Designing a minibinder against a Planosporangium anti-sigma factor antagonist

The site on this anti-sigma factor antagonist from Planosporangium posed a mixed chemical problem. Its largely helical surface set methionine, valine and leucine beside a glutamine and a cluster of arginines, so a partner had to cover nonpolar surface while accommodating polar groups that are costly to strip of water.

Target sequence: MDTSGHEIGPAPLQIDRSSDGHGRVCLAVAGELDISNLDRLRHAVDGVLAEPGVTALVLDLRPLQFIDSSGVQVLMRGRRTAAGRGIDFGILNAHGKVLRVLSVLGVHDVLSITEQPEL

The starting minibinder, of 72 residues: PPLPGAEILEIAKDKKDPDIATLWVDYRGNLLVVKVKLEGGKAKVLSFWSKNPALAYVKDDIARMYQRLVNQ

A model of the two together, with the target as the first chain:
Amino acid sequence: MDTSGHEIGPAPLQIDRSSDGHGRVCLAVAGELDISNLDRLRHAVDGVLAEPGVTALVLDLRPLQFIDSSGVQVLMRGRRTAAGRGIDFGILNAHGKVLRVLSVLGVHDVLSITEQPEL
Amino acid sequence: PPLPGAEILEIAKDKKDPDIATLWVDYRGNLLVVKVKLEGGKAKVLSFWSKNPALAYVKDDIARMYQRLVNQ
Repeated sequence: MDTSGHEIGPAPLQIDRSSDGHGRVCLAVAGELDISNLDRLRHAVDGVLAEPGVTALVLDLRPLQFIDSSGVQVLMRGRRTAAGRGIDFGILNAHGKVLRVLSVLGVHDVLSITEQPEL
Repeated sequence: PPLPGAEILEIAKDKKDPDIATLWVDYRGNLLVVKVKLEGGKAKVLSFWSKNPALAYVKDDIARMYQRLVNQ
């Protein structure tokens, strides 16, 4: 079926996890984030935040090419959940269209750089 | 009473006018961005954003949620 403007399957999304071994986890988020695949990111974030010993979760958005408001909602909810559990949460390396969406919705400063409390 | 299905995700006060605040709200899975101003202890909506603009019918309820939070 070749119908221009129709999406048949979910947008491409890849999430790669890494850890420093000291409770700091990074999820590198590649591709496009929208309603078709946001549950995959939500599940990955919730999973990390539920693990014993996690003290920080950083989402690396360098390989992310697109986000819409549904994706932003997942990030904001993840931040709220992390805060409720005393886990530092933030995003890094947003650029291009992703940075523009985060800035227009006013959330880039809210989500960027989880700072240490002693600073 | 609170607006069923709504959760405030974050609040940021305006740097120039502390009576103005921006709210990010999850309403039934939809992100809403609502700017409110407090005047005499009552919150008034200055702006409302949603991907689905038909959701604007809840904007005054969201302002009242903020008003109750501030007045606690």

The binder met the site with its strands. On the first, Glu7 formed salt bridges with target Arg77 and Arg80, Glu10 paired with target Arg79, and Leu9 lay against target Met76 and Arg77. On the second, Trp24 covered a nonpolar patch around target Val107, while Asp26 engaged target Gln73 and Arg77. Leu31 on the third strand and Trp49 on the fourth extended the packing toward target Ser69, and Lys51 reached from a loop to target Asp68.

All the structures, and every gain, loss or tie in binding, were computed rather than measured. Each step introduced mutations into the best binder up to that point, called the template, and was judged against it.

Step 1. Valine in place of Glu7, with methionine in place of Leu9, was predicted to make the design bind far worse. On the first strand, Glu7 had bridged target Arg77 and Arg80, and Leu9 had rested on target Met76 and Arg77. The variant could not be placed reliably on the target. Removing a carboxylate from beside the arginines was a plausible cause, though the two mutations were not separated.

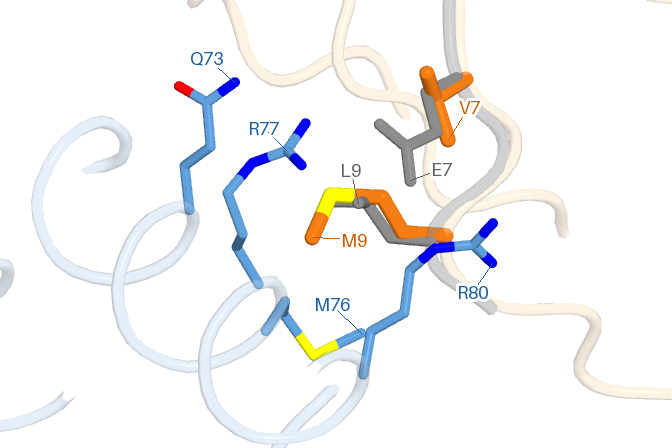
Valine in place of Glu7 and methionine in place of Leu9, overlaid on the template's pose, with old side chains gray, new ones orange, and target Gln73, Met76, Arg77 and Arg80 blue. The close-ups each come from a single predicted structure, whose polar contacts are dashed; the text counts only contacts that most of the models share.

Step 2. With isoleucine in place of Leu31, predicted binding was sharply down. The leucine had reached from the third strand to target Ser69, Val72 and Gln73, and its replacement gave no trustworthy complex. Since the two are isomers, shape was the likely issue: isoleucine branches next to the backbone and may have fitted poorly against the target helix.

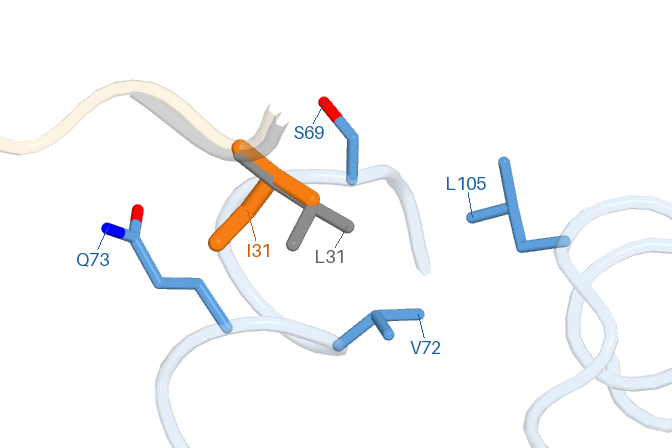
Isoleucine in place of Leu31, superimposed on the template's pose near target Ser69, Val72, Gln73 and Leu105.

Step 3. Isoleucine in place of Gly29 and phenylalanine in place of Leu31 brought a large improvement in predicted affinity, and this design became the template. Phe31 kept the packing on target Val72 and Gln73 and exchanged Ser69 for Met76, while loop residue 29 still only grazed target Gln73. Binder Leu9 also gained contact with target Arg80, and binder Asn30 a backbone hydrogen bond with target Gln73. Aromatic rings pack well against methionine, which made Phe31 an attractive explanation, but neither mutation was tested alone.

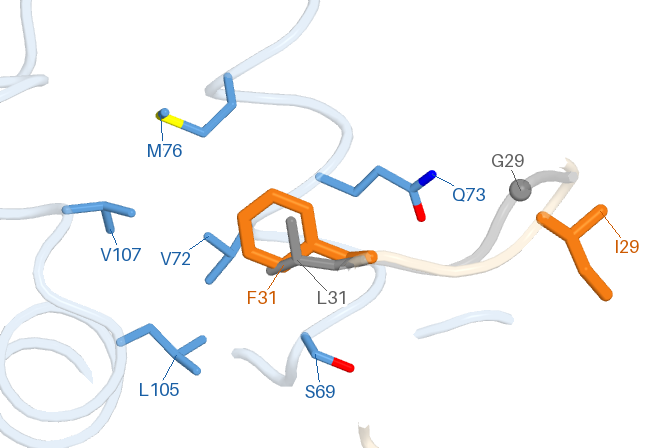
Phenylalanine in place of Leu31 and isoleucine in place of Gly29, with target residues including Val72, Gln73 and Met76.

Step 4. Glutamate in place of Asp26, together with tyrosine in place of Val33, made the design bind much worse in the prediction. Asp26, on the second strand, had hydrogen-bonded to target Gln73 and paired with target Arg77, whereas Val33, on the third, had scarcely reached target Leu105. No dependable pose emerged. The longer acid may have overshot its partners, or the bulky ring may have crowded the interface.

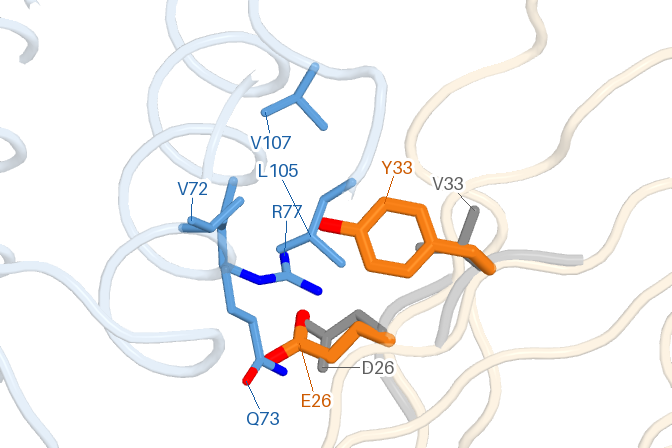
Glutamate in place of Asp26 and tyrosine in place of Val33, laid onto the template's pose beside target Gln73, Arg77 and Leu105.

Step 5. For leucine in place of Pro2 and glutamate in place of Asp60, computed binding was flat, and the template stayed. Position 2 lay in a loop and position 60 in the binder's helix. Neither held a lasting contact with the target before or after, which fitted the neutral result.

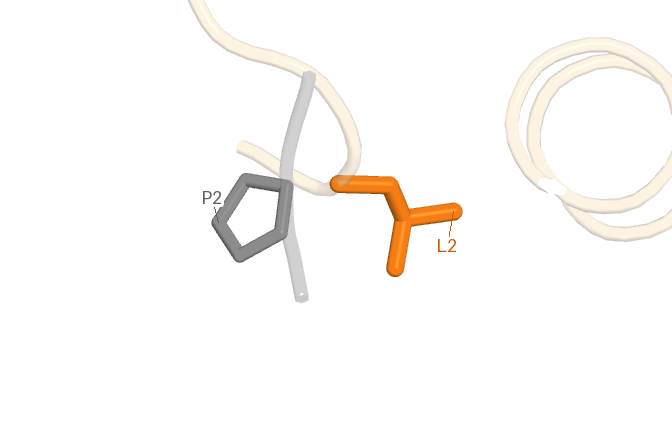
Leucine in place of Pro2, with no target residue near enough to draw.

Step 6. Glutamate in place of Asp60, now alone, gave no real departure from the template in predicted affinity and was not kept. The mutation preserved the charge and added a methylene at a helix position that again made no steady contact with the target.

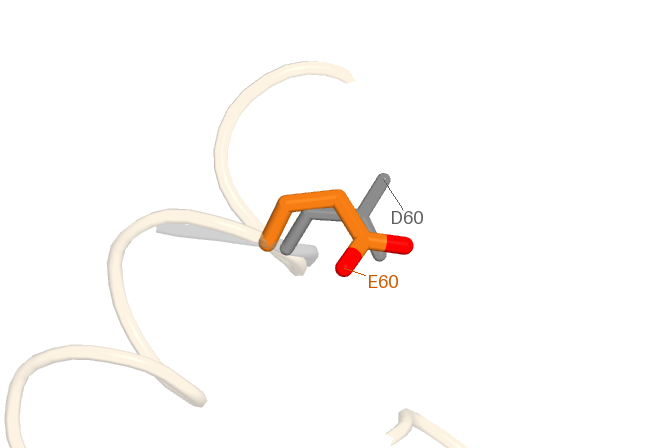
Glutamate in place of Asp60, with no target residue within drawing range.

Step 7. Alanine in place of Glu7 was predicted to weaken binding greatly. The glutamate had paired with target Arg77 and Arg80 and lain along the latter, but alanine merely brushed Arg80. New packing of binder Glu10 on target Val110 and a backbone hydrogen bond between binder Arg28 and target Arg77 did not compensate. This single mutation isolated position 7 and suggested that losing its acid had also contributed in step 1.

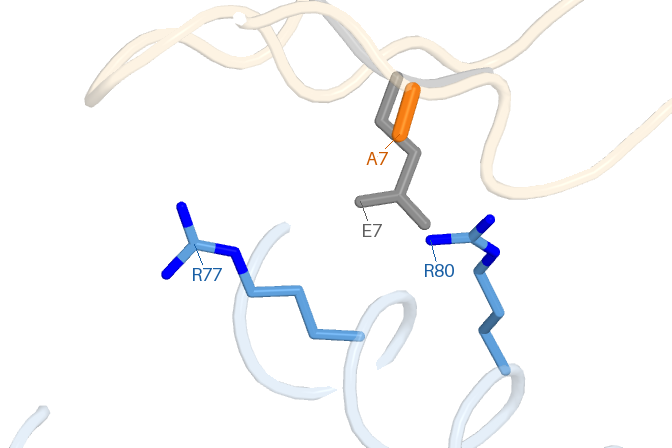
Alanine in place of Glu7, beside target Arg77 and Arg80.

Step 8. With aspartate in place of Ile29, modelled binding was up, and the mutation entered the template. Both loop residues made only glancing contact with target Gln73, and binder Asn30 lost its backbone hydrogen bond to that glutamine, so the contacts did not explain the gain. An acid may simply have suited a loop near an arginine-rich surface better than a hydrocarbon did.

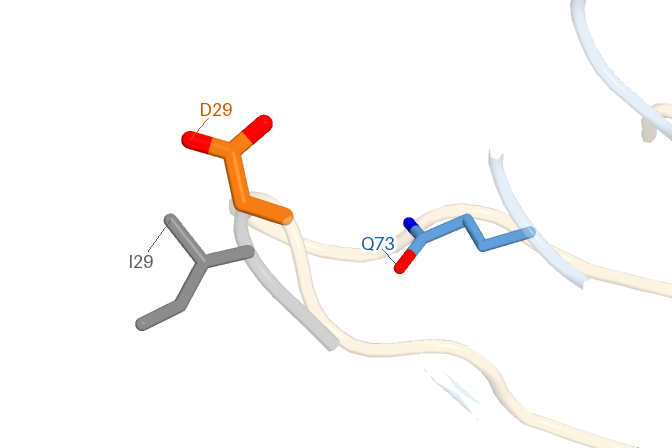
Aspartate in place of Ile29, near target Gln73.

Step 9. Leucine in place of Trp24 and leucine in place of Asn30 produced a steep decline from the template in predicted affinity. From the second strand, Trp24 had covered target Met76, Gly106, Val107 and Val110 and hydrogen-bonded to the backbone of target Leu105. Asn30, on the third, had hardly met target Gln73. The variant found no convincing placement. Leucine has neither the broad face of an indole nor its NH donor, so position 24 was the likelier cause, though not an isolated one.

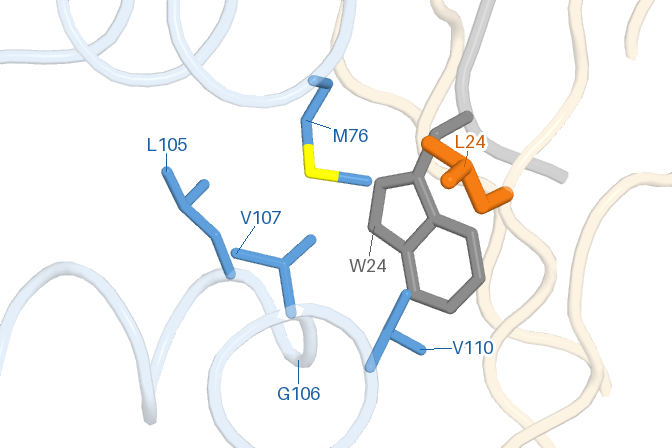
Leucine in place of Trp24, with target Met76, Leu105, Gly106, Val107 and Val110.

Step 10. Alanine in place of Ile8, with methionine in place of Phe31, made the design a worse binder by prediction. Position 8, on the first strand, kept its backbone hydrogen bond to target Arg80, and Met31 met target Val72, Gln73 and Met76 just as the ring had. Binder Asp29 even gained a salt bridge with target Arg77, so the contacts left the loss unexplained. A flexible methionine may have packed less firmly, or alanine may have supported the strand less well.

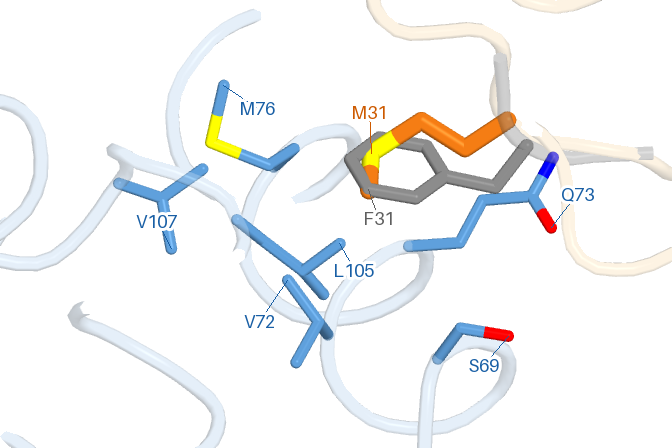
Methionine in place of Phe31, among target residues including Val72, Gln73 and Met76.

Step 11. For asparagine in place of Asp26 and tyrosine in place of Phe31, predicted binding fell a long way. Asp26 had engaged target Gln73 and Arg77, and Phe31 had lain on target Val72, Gln73 and Met76; the variant's position was too uncertain to assign contacts. A neutral amide cannot form the salt bridge, and tyrosine adds a hydroxyl to a packing surface, so either mutation could have done harm.

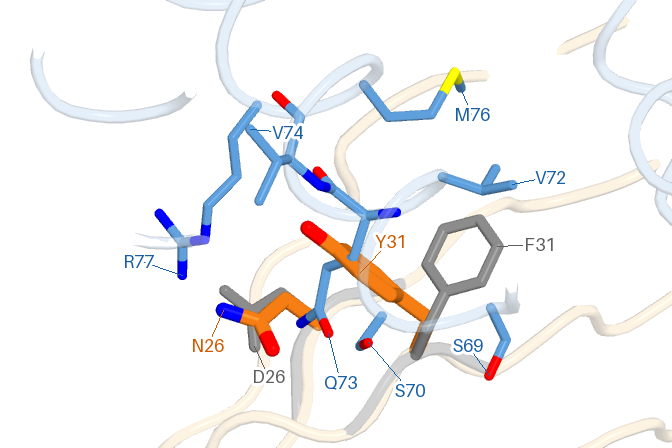
Asparagine in place of Asp26 and tyrosine in place of Phe31, overlaid on the template's pose by target Val72, Gln73, Met76 and Arg77.

Step 12. Aspartate in place of Glu10 left predicted affinity about level with the template and was not carried forward. The shorter acid on the first strand retained the salt bridge to target Arg79 but gave up packing on target Met76 and Arg79, while binder Phe31 gained a backbone hydrogen bond with target Gln73. With the charge preserved, side-chain length seemed to matter little here.

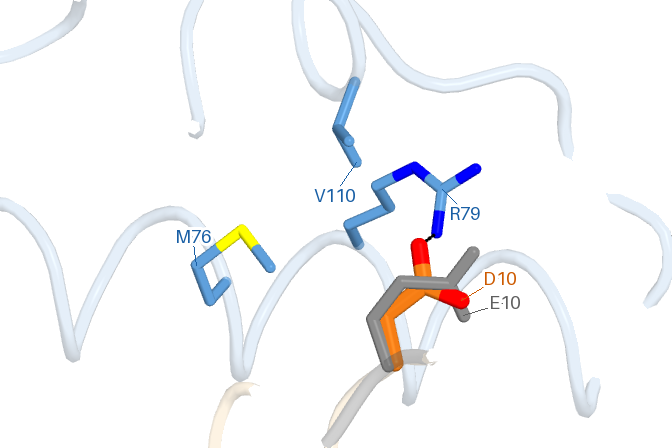
Aspartate in place of Glu10, with target Met76, Arg79 and Val110.

Step 13. Aspartate in place of Glu7 and aspartate in place of Lys51 were predicted to make the design bind better, and both joined the template. Asp7 held target Arg80 but let go of Arg77, which now paired with binder Asp29. Loop residue 51 lost its salt bridge to target Asp68 and only skimmed target Ser69 and Gln73. That glutamine gained packing from binder Asp26 and a backbone hydrogen bond with binder Asn30. A more negative binder may have complemented the arginines better, although the gain could not be assigned to either mutation.

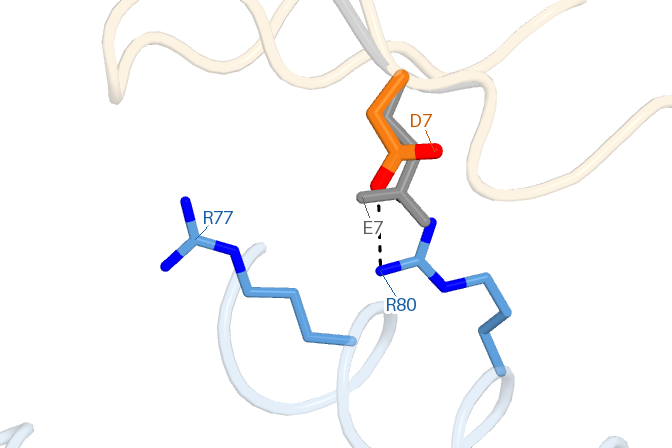
Aspartate in place of Glu7, next to target Arg77 and Arg80.

Step 14. With leucine in place of Asp29 and isoleucine in place of Asp51, computed binding was far down. Position 29 traded its salt bridge with target Arg77 for a marginal contact with target Gln73, and Ile51 hardly reached target Ser69. Binder Asp7 picked up target Arg77, but binder Glu10 and Asp26 lost their packing on target Arg79 and Gln73, respectively. The result agreed with step 8 in suggesting a preference for acid at position 29, though two loop charges had been removed together.

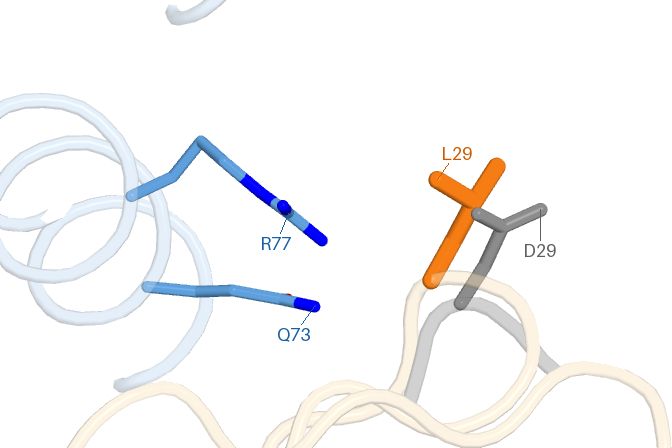
Leucine in place of Asp29, near target Gln73 and Arg77.

Step 15. Methionine in place of Ile8 and glutamine in place of Trp24 caused a large decline in expected affinity. Ile8 had only just touched target Arg80, whereas Trp24 had spanned the patch from target Met76 to Val110, and no credible complex was obtained for the variant. Glutamine can donate a hydrogen bond but offers little nonpolar surface. As in step 9, loss of the indole was the probable cause, with a second mutation again clouding the attribution.

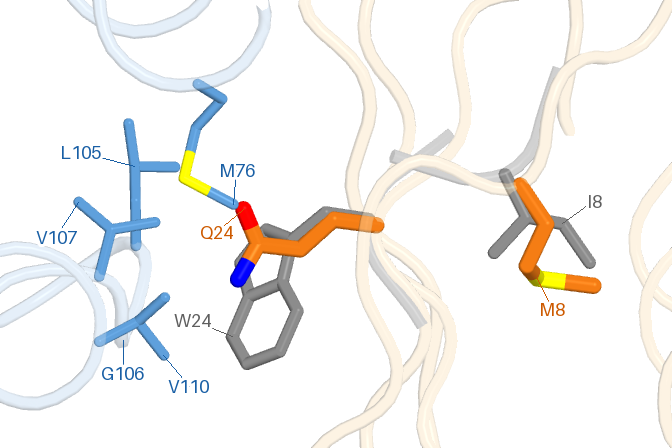
Glutamine in place of Trp24 and methionine in place of Ile8, superimposed on the template's pose with target Met76, Leu105, Val107 and Val110.

Step 16. Tyrosine in place of Phe31, on its own, was predicted to make the design bind far worse. The phenyl ring had sat against target Val72, Gln73 and Met76, and adding a hydroxyl left no reliable pose. Presumably the oxygen lacked room or would have been buried without a partner. This mutation might therefore have sufficed for the loss in step 11, leaving the effect of asparagine at position 26 unresolved.

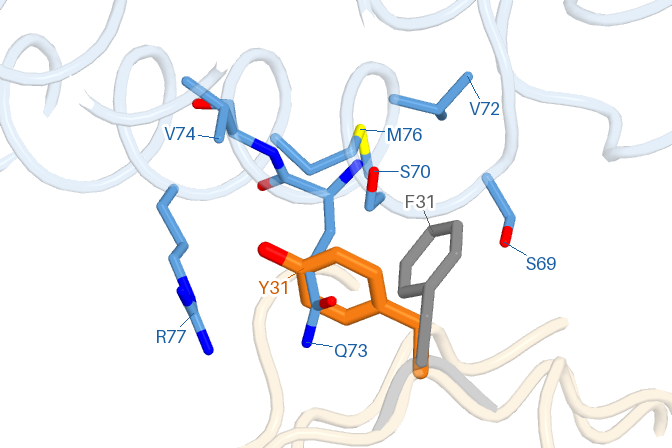
Tyrosine in place of Phe31, laid onto the template's pose among target residues including Ser69, Val72, Gln73 and Met76.

The best design overall came from step 13 and was predicted to bind far better than the start, with a confidently modelled interface. It carried aspartate in place of each of Glu7, Gly29 and Lys51, and phenylalanine in place of Leu31.

Final sequence: PPLPGADILEIAKDKKDPDIATLWVDYRDNFLVVKVKLEGGKAKVLSFWSDNPALAYVKDDIARMYQRLVNQ

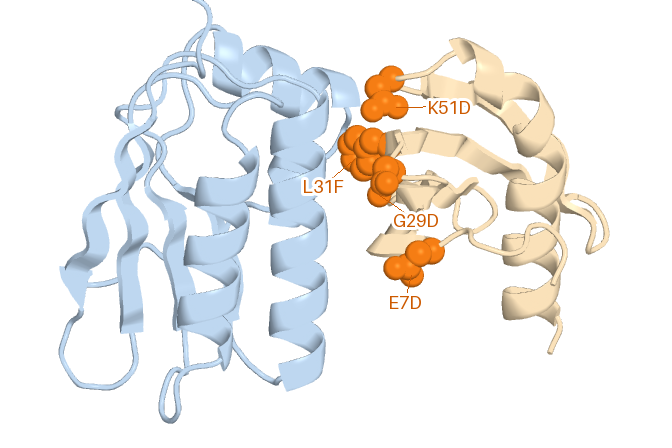
The whole final complex, with the target pale blue, the binder pale orange, and side chains that differ from the start as orange spheres.

The predictions favored a binder with closely fitted aromatic residues bordered by acids. Tryptophan at binder position 24 covered the nonpolar patch and hydrogen-bonded to the backbone of target Leu105, while phenylalanine at 31 lay on target Val72, Gln73 and Met76. Binder Leu9 and Trp49 added packing, though neither was probed alone. Facing the target's arginines, the favored design had carboxylates at position 7 for Arg80, at 10 for Arg79, and at 26 and 29 for Arg77. Either acid served at 7 and 10, and the salt bridge from binder Lys51 appeared dispensable.

The predictions argued most directly against removing the acid at position 7 and against isoleucine or tyrosine at 31. They also preferred aspartate to a hydrophobic residue at 29 and, on the evidence of paired mutations only, disfavored replacing Trp24 or Asp26. The mutations tried away from the interface, at 2 and 60, offered no predicted gain.